User: The target is SutR, an HTH-type transcriptional regulator from Aminivibrio, and the binder is a small designed protein. Both sequences are below.
Target sequence: MAGTIERNAWFSAMGVSHEFPDVLRTSGPDNPAVTAVTSRDQTAPLVGDNGLFRVYPLFPSDGSVPFELFSVEMERGAFSFSDSHDPGTIEYIHVFEGWITVKTGQEEYYLSPGDSLRHRADRPHSFHNSGEGKATLCIVAYYPEKKD
Starting binder: MSTPVEHDGRDYVLSAELIDAERRSYEVRAYERRPDGEEVRLDQEAESRVLYRILRELGLPFRTMVTAQEAILRWLAANQ

Predicted complex (target, then binder):
């Protein structure tokens, strides 16, 4: 198996400015710009809660791709609140390690390792690691295809 | 790195705080500046709301809290 590591992923962690991947091209199944590897270890995280909440943007959205993929690390006690995202935004969450609580709308969901949650993220929502150790998860943020 | 900004009749300060020097990772924080000059850090709910409203007023696109933080970081760097 041939491993492909894009050079831009190695340099994207340098400072306050984040380099976004080039706009994805849809010129066919063998387009090298579509096929890419992003390493979390070489991605600078966006952080909250004094560093306890870390989000790694692995594949950001552009004008042609209606979703983003994030890796997330939450230390014990980490808390993150988000106001409503764009209308129609849906988040898919999968927990690999640890336990988290997701509050969304007027509901609260407890997720164990292996659990997934799909929820409307165009409402206020929060994540909390009330467990005893680090939690790791991924999030796909899906944006609506039509706005009107 | 920080920049004052007024929104909806209130004075705020937006800052980028260095959290991890090895990765040069910054946390975006928002403070409200009171009339006596004291700066009080907003809690996360108020912070998220204020950041979203400021970005919309500036016409800077974002989709999630993550991309909002990225937009604020770039805006702060440009206004130093």
């Amino acid at each position: 198996m041939a491993g492909t590591i894009e050079r831009n992923a190695w340099f994207s962690a340098m400072g306050v400015s984040h380099e976004f991947p080039d706009v994805l091209r849809t010129s066919g199944p063998d387009n090298p710009a579509v096929t890419a590897v992003t390493s979390r270890d070489q991605t600078a995280p966006l952080v909250g809660d004094n560093g306890l909440f870390r989000v790694y943007p692995l594949f950001p959205s552009d004008g042609s791709v209606p979703f983003e993929l994030f890796s997330v690390e939450m230390e014990r006690g980490a808390f993150s609140f988000s106001d409503s995202h764009d209308p129609g935004t849906i988040e898919y969450i999968h927990v690999f390690e640890g336990w988290i609580t997701v509050k969304t709308g007027q509901e609260e969901y407890y997720l164990s390792p292996g659990d997934s949650l799909r929820h409307r993220a165009d409402r206020p929502h929060s994540f909390h690691n009330s467990g005893e150790g680090k939690a790791t998860l991924c999030i796909v943020a899906y944006y609506p295809e039509k706005k009107d | 790195m920080s920049t004052p900004v007024e929104h909806d009749g209130r004075d705020y300060v937006l800052s980028a705080e260095l959290i991890d020097a090895e990765r040069r990772s910054y946390e975006v924080r928002a403070y409200e500046r009171r009339p006596d000059g004291e700066e009080v850090r907003l809690d996360q709910e108020a912070e998220s709301r204020v950041l979203y409203r400021i970005l919309r007023e500036l016409g800077l696109p974002f989709r999630t809290m993550v991309t909002a933080q990225e937009a604020i970081l770039r805006w702060l760097a440009a206004n130093q």
All structures and changes in binding here are computed predictions, not measurements. The first mutant carries Arg24Ile, on the binder's third strand. How does it compare with the starting design as parent?

Advisor: The Arg24Ile mutant is predicted to bind worse, so the starting design stays the parent. Arg24 lies against the target's Gly15, and Ile24 has no lasting contact with the target. One possible reason is that a greasy side chain gains little where it has no partner.

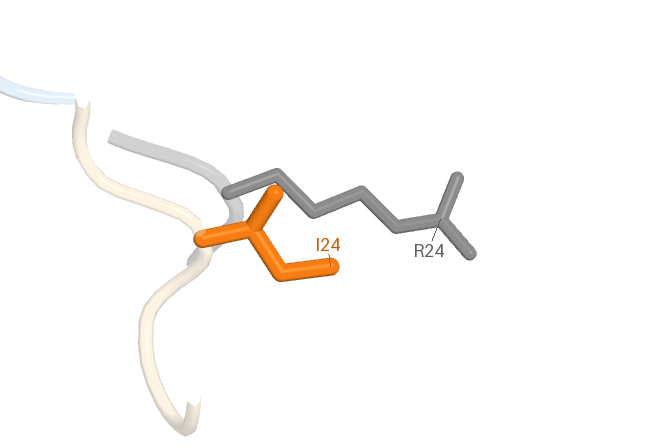
Arg24Ile, with the old side chain in gray and the new one in orange; target residues would be blue, but none is close enough to be drawn. These views use one predicted model apiece and draw its polar contacts as dashes; a bond that most other predictions lack is treated as absent in the text.

User: And Arg24Gln, at the same position in the same parent?

Advisor: Predicted binding is essentially unchanged, and the parent is kept. Gln24 also loses the contact with Gly15, so that contact seems dispensable. Gln is polar like Arg, which may be why it is tolerated here when Ile is not.

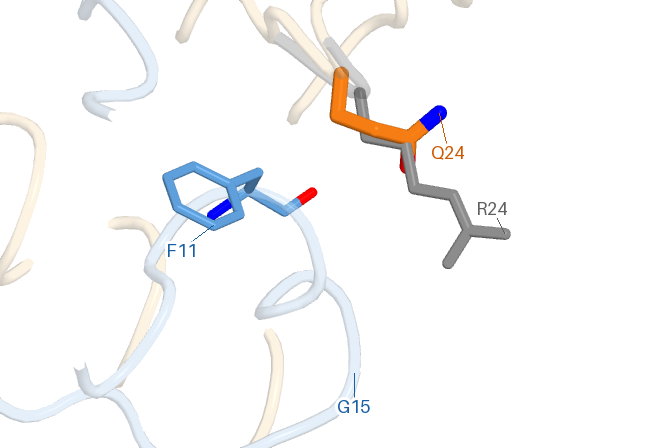
Arg24Gln, shown with target residues Phe11 and Gly15.

User: Next is Tyr52Phe, on the binder's first helix. What does removing that hydroxyl do?

Advisor: It brings a predicted gain, and this mutant becomes the new parent. Tyr52 rests against the target's Asp83 and hydrogen-bonds to His85. Phe52 gives up the hydrogen bond but keeps its place against Asp83. Elsewhere, the binder's Arg23 now hydrogen-bonds to Tyr56, Arg63 does so to Ser61, and Arg49 leans on Asp83. Perhaps the hydroxyl costs more to bury than its hydrogen bond returns.

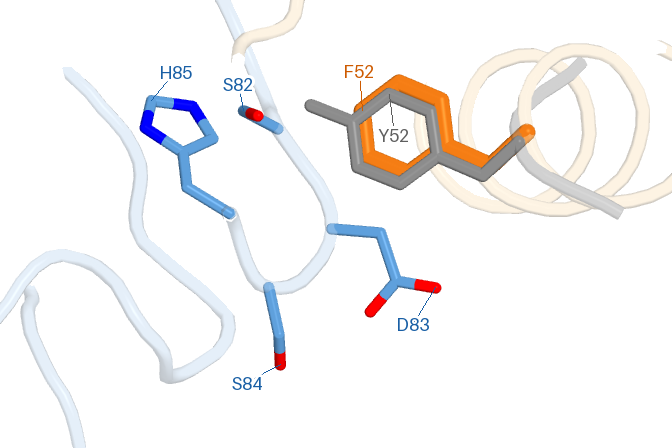
Tyr52Phe, shown with target residues Ser82, Asp83, Ser84 and His85.

User: With Phe52 in the parent, how does Ser48Arg do, one helical turn earlier?

Advisor: Predicted affinity falls sharply, and the parent stands. Ser48 sits against Phe81 and Ser82, and its side chain hydrogen-bonds to the backbone of Asp83. The model doesn't place the Arg48 mutant reliably, so its new contacts can't be read. Arg is far larger than Ser, and may simply not fit in so close a spot.

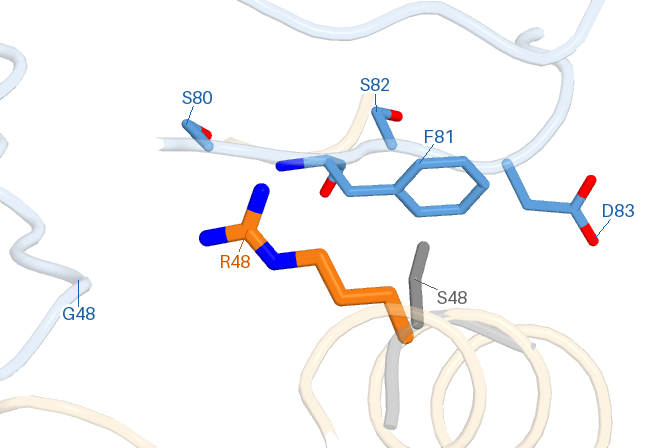
Ser48Arg, laid onto the earlier design's pose, with target residues Gly48, Ser80, Phe81, Ser82 and Asp83.

User: What about Ile19Leu, on the second strand?

Advisor: This swap makes almost no difference to predicted binding, so the parent doesn't change. Ile19 lies against the target's Val47. Leu19 does too, and also reaches Asn50, while the binder's Arg49 loses its contact with Asp83. The two side chains are alike in size and greasiness, which fits the even result.

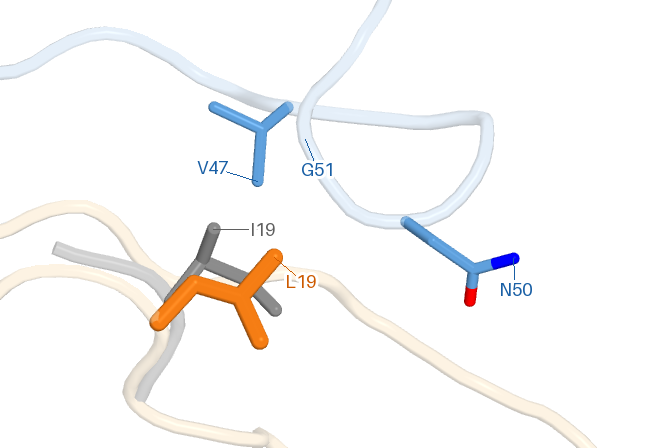
Ile19Leu, shown with target residues Val47, Asn50 and Gly51.

User: The next mutant combines Ile19Glu, Tyr26Trp and Phe52Trp. How does it fare?

Advisor: It is predicted to bind far worse, and the parent is retained. Glu19 still meets Val47 and adds Gly51. Tyr26 only grazes Pro45 and Val47, whereas Trp26 pairs with Val47 backbone to backbone. Trp52 stays against Asp83. The backbone hydrogen bond from the binder's Met65 to His85 disappears. A charged Glu beside greasy Val47 is a plausible problem, but the three swaps came together and can't be separated.

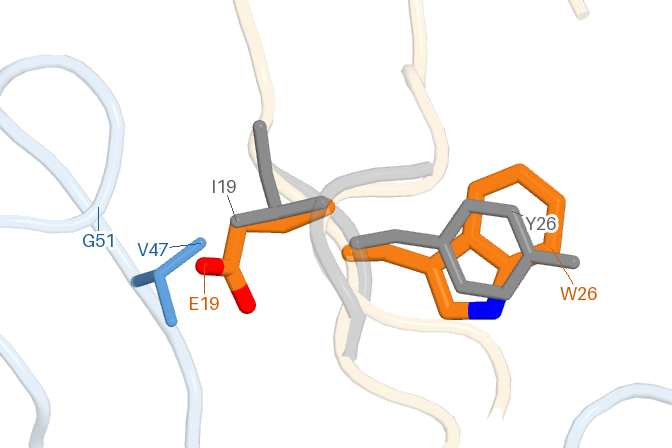
Tyr26Trp and Ile19Glu, shown with target residues Val47 and Gly51.

User: Glu70Asp keeps the charge on the second helix but shortens the side chain. What happens?

Advisor: Predicted binding holds level, and the parent stays. Glu70 lies along the target's Leu46, which the shorter Asp70 hardly reaches. Arg63 also loses its hydrogen bond to Ser61 and its packing against Asp86. As little changes overall, the acid's reach toward Leu46 seems to matter little.

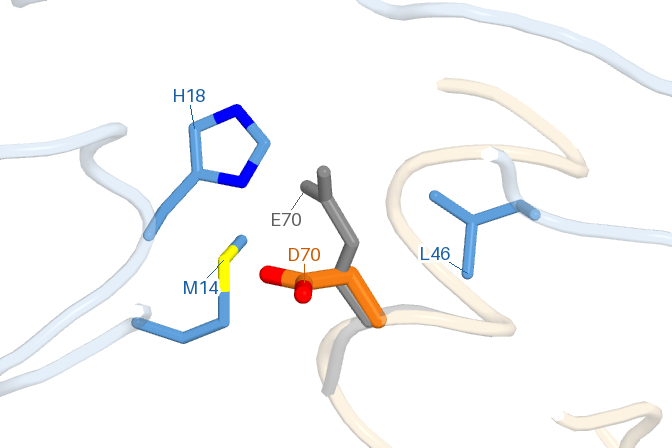
Glu70Asp, shown with target residues Met14, His18 and Leu46.

User: Now Gln44Phe, on the first helix?

Advisor: The swap is predicted to weaken binding severely, so Gln44 remains in the parent. Its side chain hydrogen-bonds to the backbone of Phe79 and Phe81 and also rests on Phe79. The mutant's pose is too uncertain to read. Phe has no polar group in its side chain, so it can't replace those hydrogen bonds, which probably accounts for much of the loss.

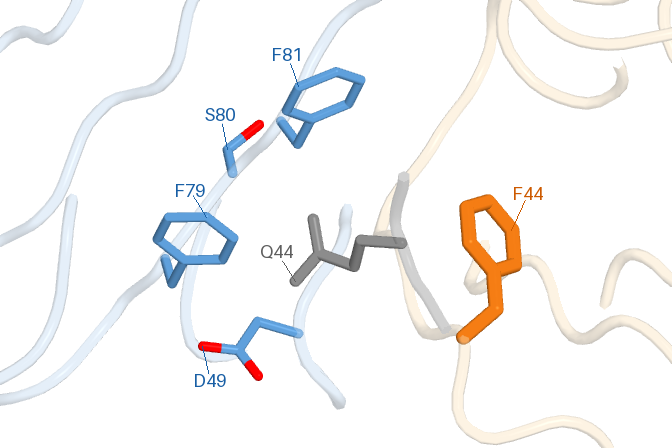
Gln44Phe, laid onto the earlier design's pose, with target residues Asp49, Phe79, Ser80 and Phe81.

User: Thr64Ser is a small trim in the loop before the second helix. Does it matter?

Advisor: Yes, predicted binding is improved, and Ser64 joins Phe52 in the new parent. Thr64 touches His85 and Tyr143. Ser64 keeps both contacts and adds a hydrogen bond to Tyr143. Nearby, Arg63 exchanges its hydrogen bond to Ser61 and its packing on Asp86 for a salt bridge with Asp86. The slimmer side chain may let the hydroxyl sit better against Tyr143.

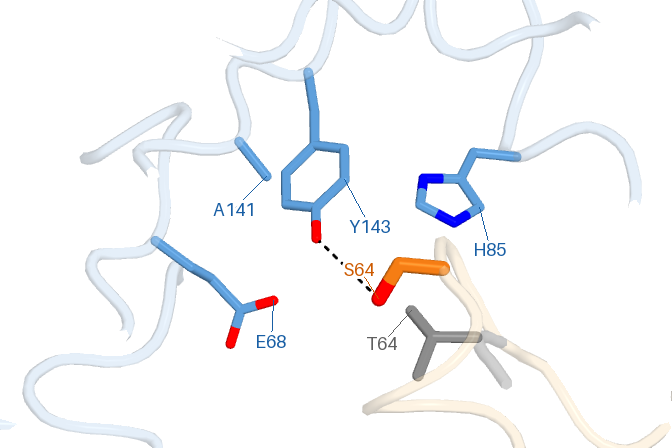
Thr64Ser, shown with target residues Glu68, His85, Ala141 and Tyr143.

User: Close by in that loop is Phe62. What does Phe62His do to this parent?

Advisor: There is a large predicted loss, and the parent keeps Phe62. Both Phe62 and His62 only brush against Asp86. Around them, Phe52 gains His85, Ser48 loses Ser82, and Arg63 trades its salt bridge with Asp86 for packing there and a hydrogen bond to Ser61. These modest shifts don't explain so big a drop.

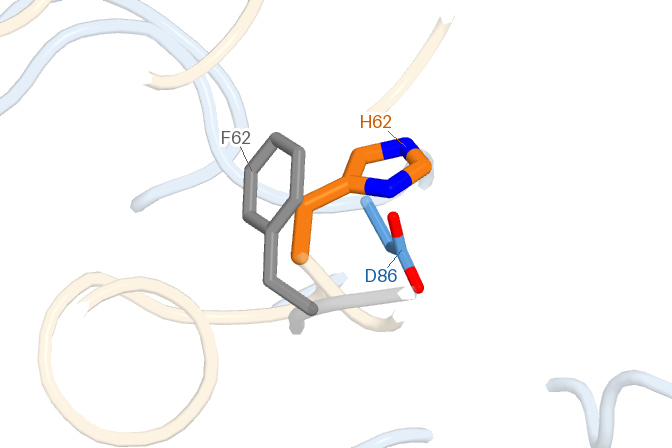
Phe62His, shown with target residue Asp86.

User: The following mutant has Phe62His again, now with Pro4Ala and Val66Ile. Any different?

Advisor: No, predicted affinity again falls a long way, and the parent is unchanged. Neither Pro4 nor Ala4 has a lasting contact with the target. Ile66 keeps Val66's greasy contacts with Leu46, Val55 and Phe70. Phe62His alone already brings a large loss, so this mutant says little about the other two swaps.

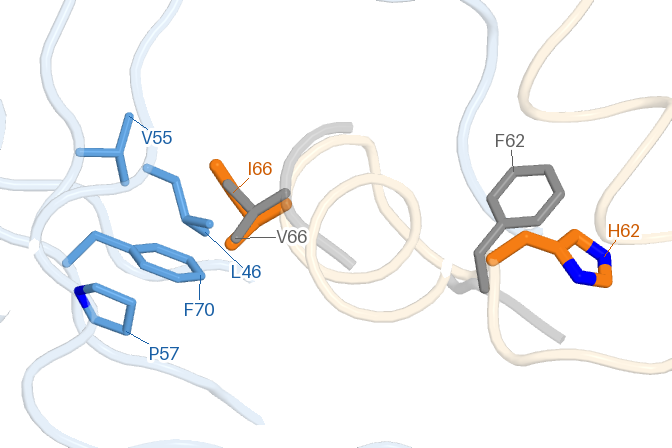
Val66Ile and Phe62His, shown with target residues Leu46, Val55, Pro57 and Phe70.

User: What about Arg23Gln, Tyr26Lys and Arg63Glu together?

Advisor: This mutant is predicted to bind much worse, leaving the parent in place. In the parent, Arg23 hydrogen-bonds to Tyr56, and Tyr26 skims Pro45 and Val47. Arg63 makes a salt bridge and a backbone-to-backbone hydrogen bond with Asp86, and rests on Tyr143. The mutant has no dependable pose. Arg63Glu would set a negative charge near Asp86's own, a likely source of repulsion, though the shares of the three swaps are unknown.

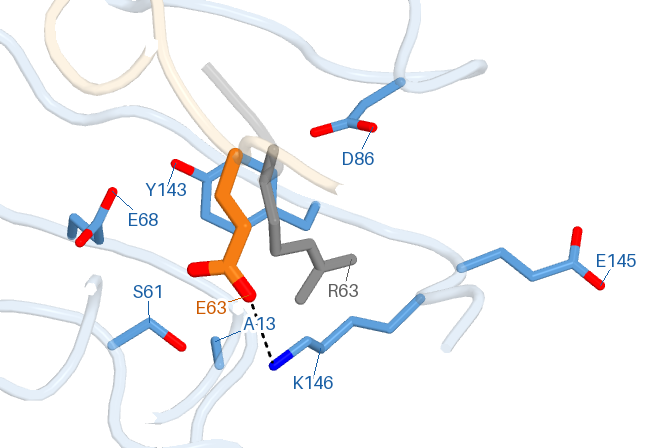
Arg63Glu, shown with target residues Ala13, Ser61, Glu68, Asp86, Tyr143, Glu145 and Lys146.

User: Next, Glu45Leu, Ser64Thr and Met65Leu. One of those reverses an earlier change.

Advisor: The combination is predicted to weaken binding greatly, and the parent holds. Glu45 lies on Phe81, Ser64 contacts His85 and Tyr143, and Met65 sits against Ser82 while its backbone hydrogen-bonds to His85. The mutant's own contacts can't be trusted. Ser64Thr alone would only undo a plain gain, so Glu45Leu, Met65Leu or both probably add to the damage.

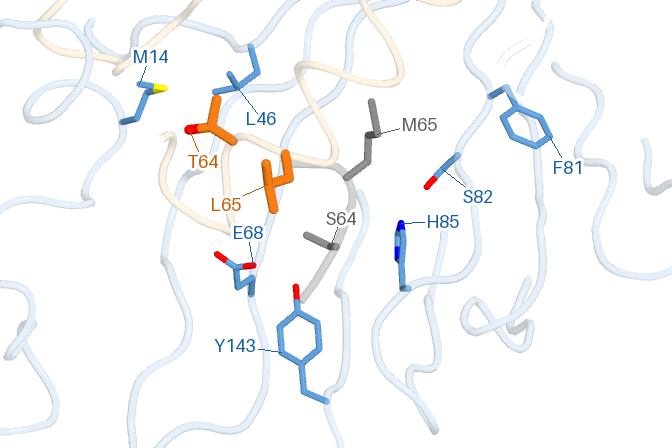
Ser64Thr and Met65Leu, laid onto the earlier design's pose, with target residues Met14, Leu46, Glu68, Phe81, Ser82, His85 and Tyr143.

User: And Glu22Lys, Arg24Asn and Thr67Val, which all sit at the edges of the contact?

Advisor: Predicted binding is strongly reduced, so none of them is kept. Residue 22 has no lasting target contact before or after. Arg24 just reaches Ala44, and Asn24 just reaches Phe11. Thr67 and Val67 both skim Glu68. However, the whole pose shifts: Arg63 exchanges its salt bridge with Asp86 for packing, and Met65's backbone loses His85. That shift may underlie the loss, but which swap causes it is unclear.

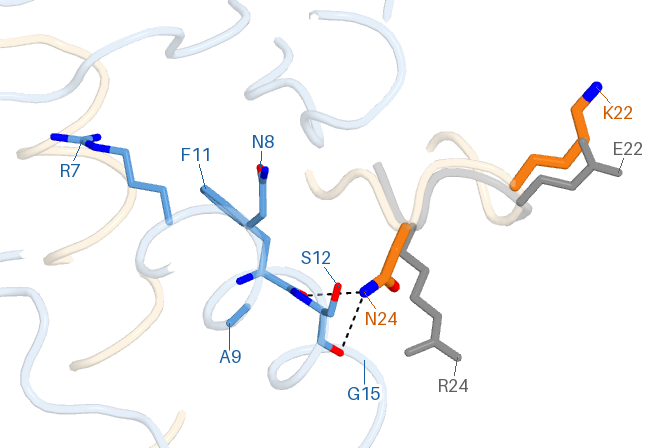
Arg24Asn and Glu22Lys, shown with target residues Arg7, Asn8, Ala9, Phe11, Ser12 and Gly15.

User: Glu27Ile is a single swap on the third strand. What does it do?

Advisor: It causes a heavy predicted loss, and the parent keeps Glu27. That side chain rests on Val47 and Gly48 and hydrogen-bonds to the backbone of Asp49 and Asn50. No reliable pose emerges for the mutant. Ile can't form side-chain hydrogen bonds, so losing them is the likeliest reason.

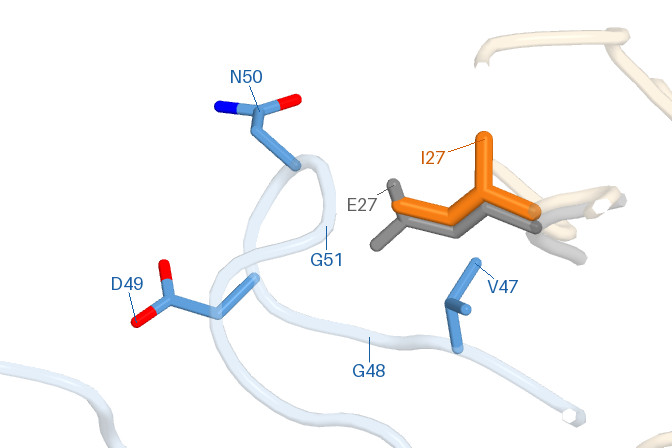
Glu27Ile, shown with target residues Val47, Gly48, Asp49, Asn50 and Gly51.

User: Then three aromatic swaps at once: Arg23Tyr, Gln44Phe and Val66Tyr?

Advisor: Predicted affinity drops steeply, and the parent survives. Tyr23 only skims Ala44 and loses Arg23's hydrogen bond to Tyr56. Phe44 rests on Asp49 and Phe79 but lacks Gln44's hydrogen bonds to the backbone of Phe79 and Phe81. Tyr66 keeps Val55 and Phe70 but not Leu46. Gln44Phe was already very costly alone, so it may well dominate here; the other two can't be judged.

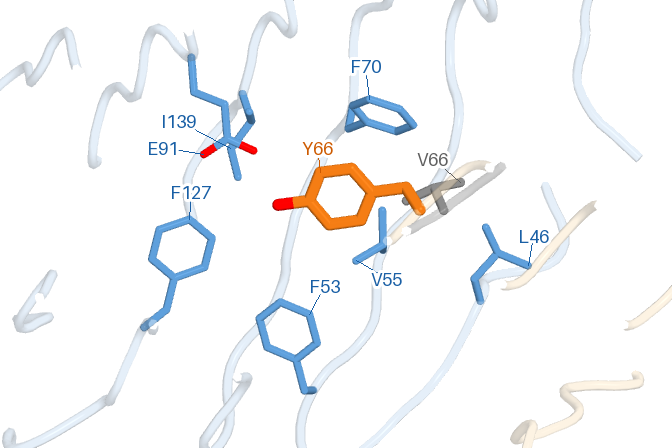
Val66Tyr, shown with target residues Leu46, Phe53, Val55, Phe70, Glu91, Phe127 and Ile139.

User: Back to position 48, this time with Ser48Trp?

Advisor: Trp48 is predicted to bind far worse as well, so Ser48 stays in the parent. Trp48 still lies on Phe81 but loses Ser82 and the hydrogen bond to the backbone of Asp83. Ile19, Ser25 and Glu27 pick up new contacts, while Arg41 loses its hydrogen bond to Asn50. As with Arg48, the side chain is probably too bulky for this spot.

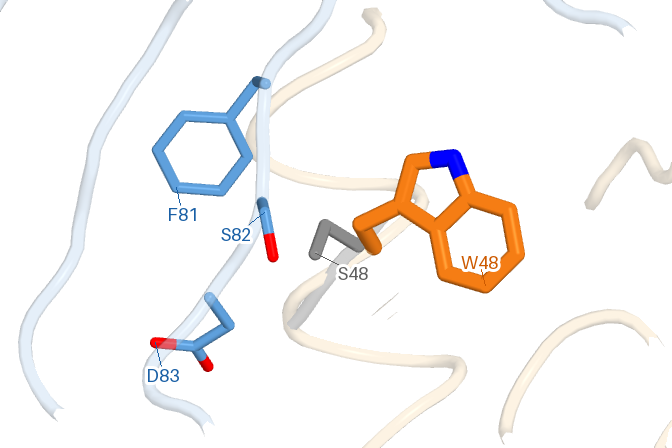
Ser48Trp, shown with target residues Phe81, Ser82 and Asp83.

User: The next mutant joins Ser25Ala, Phe62His and Glu70Gln. How does it compare?

Advisor: It is predicted to bind better, and becomes the new parent with all three swaps. Ala25 keeps Ser25's contact with Pro45, Gln70 keeps Glu70's contact with Leu46, and His62 still only brushes Asp86. Tyr26 gains a backbone-to-backbone hydrogen bond with Val47. Arg63 gives up its salt bridge with Asp86 for packing there and a hydrogen bond to Ser61. Phe62His alone was very costly in the same parent, so Ser25Ala, Glu70Gln or both seem to more than offset it. Gln70 does remove a charge beside greasy Leu46, but no mutant tests that swap alone.

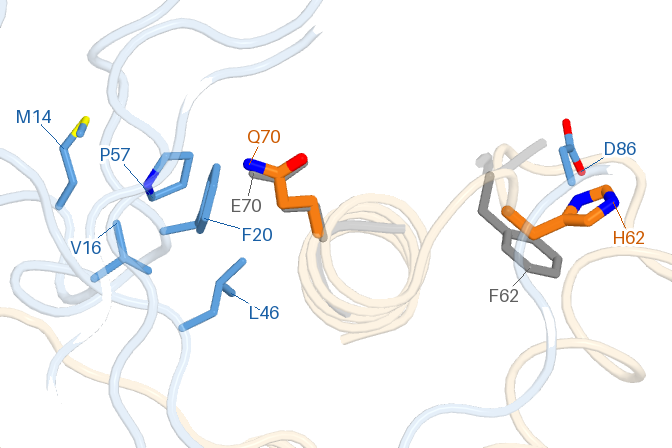
Glu70Gln and Phe62His, shown with target residues Met14, Val16, Phe20, Leu46, Pro57 and Asp86.

User: In that parent, what does Phe52His do?

Advisor: Predicted binding collapses, and the parent keeps Phe52. His52 leaves Asp83 and only grazes Ser84. Arg63 regains its salt bridge with Asp86 and Met65 reaches Phe53, but Tyr26 loses its backbone pairing with Val47, Ser48 loses Ser82 and Ser64 loses His85. His is smaller and more polar than Phe, which may make it a poorer filler here.

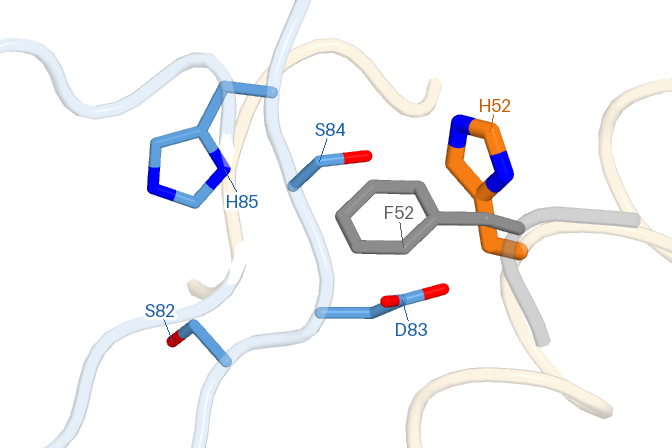
Phe52His, shown with target residues Ser82, Asp83, Ser84 and His85.

User: Which design is the best overall, then?

Advisor: It is the parent of that last mutant: the starting design plus Ser25Ala, Tyr52Phe, Phe62His, Thr64Ser and Glu70Gln. It is predicted to bind far better than the start, though whether it binds in reality is unknown.
Final binder: MSTPVEHDGRDYVLSAELIDAERRAYEVRAYERRPDGEEVRLDQEAESRVLFRILRELGLPHRSMVTAQQAILRWLAANQ

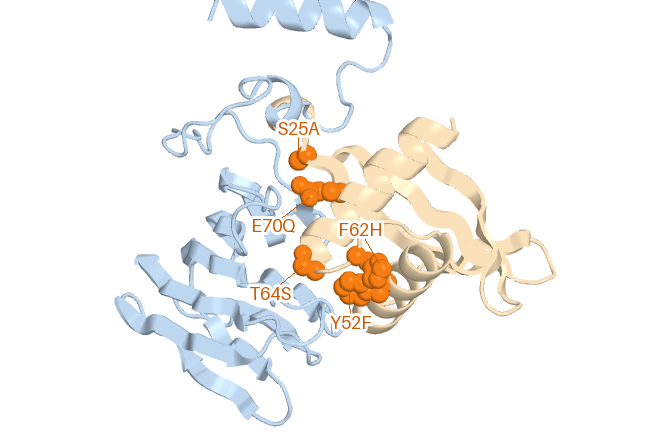
The whole final complex, with the target in pale blue, the binder in pale orange, and the side chains that differ from the start as orange spheres.

User: So what does this target want from a binder?

Advisor: The predictions favor matching each side chain to its patch. Along the target's Val47 to Asn50 stretch, they favor an acid at position 27 that can hydrogen-bond to the backbone, with a greasy Ile or Leu at 19 against Val47. Facing Phe79 to Asp83, they favor Gln44 for its backbone hydrogen bonds, a small Ser at 48, where both bulky replacements do badly, and Phe at 52 rather than Tyr or His; Trp there was tried only in company.

Near His85 and Tyr143, Ser64 is favored over Thr. Keeping Arg63 positive beside Asp86 looks sensible, though its reversal was never tested alone. Val66 offers a greasy surface to Leu46 and Phe70, but its replacements came only in mixed mutants. At 70, Glu and Asp score alike, and Gln appears only within a successful trio.

Position 24 tolerates Gln but not Ile. Position 62 stays puzzling: His is very costly alone, yet present in the best design. The main things to avoid are bulk at 48 and greasy replacements for the hydrogen-bonding side chains at 27 and 44.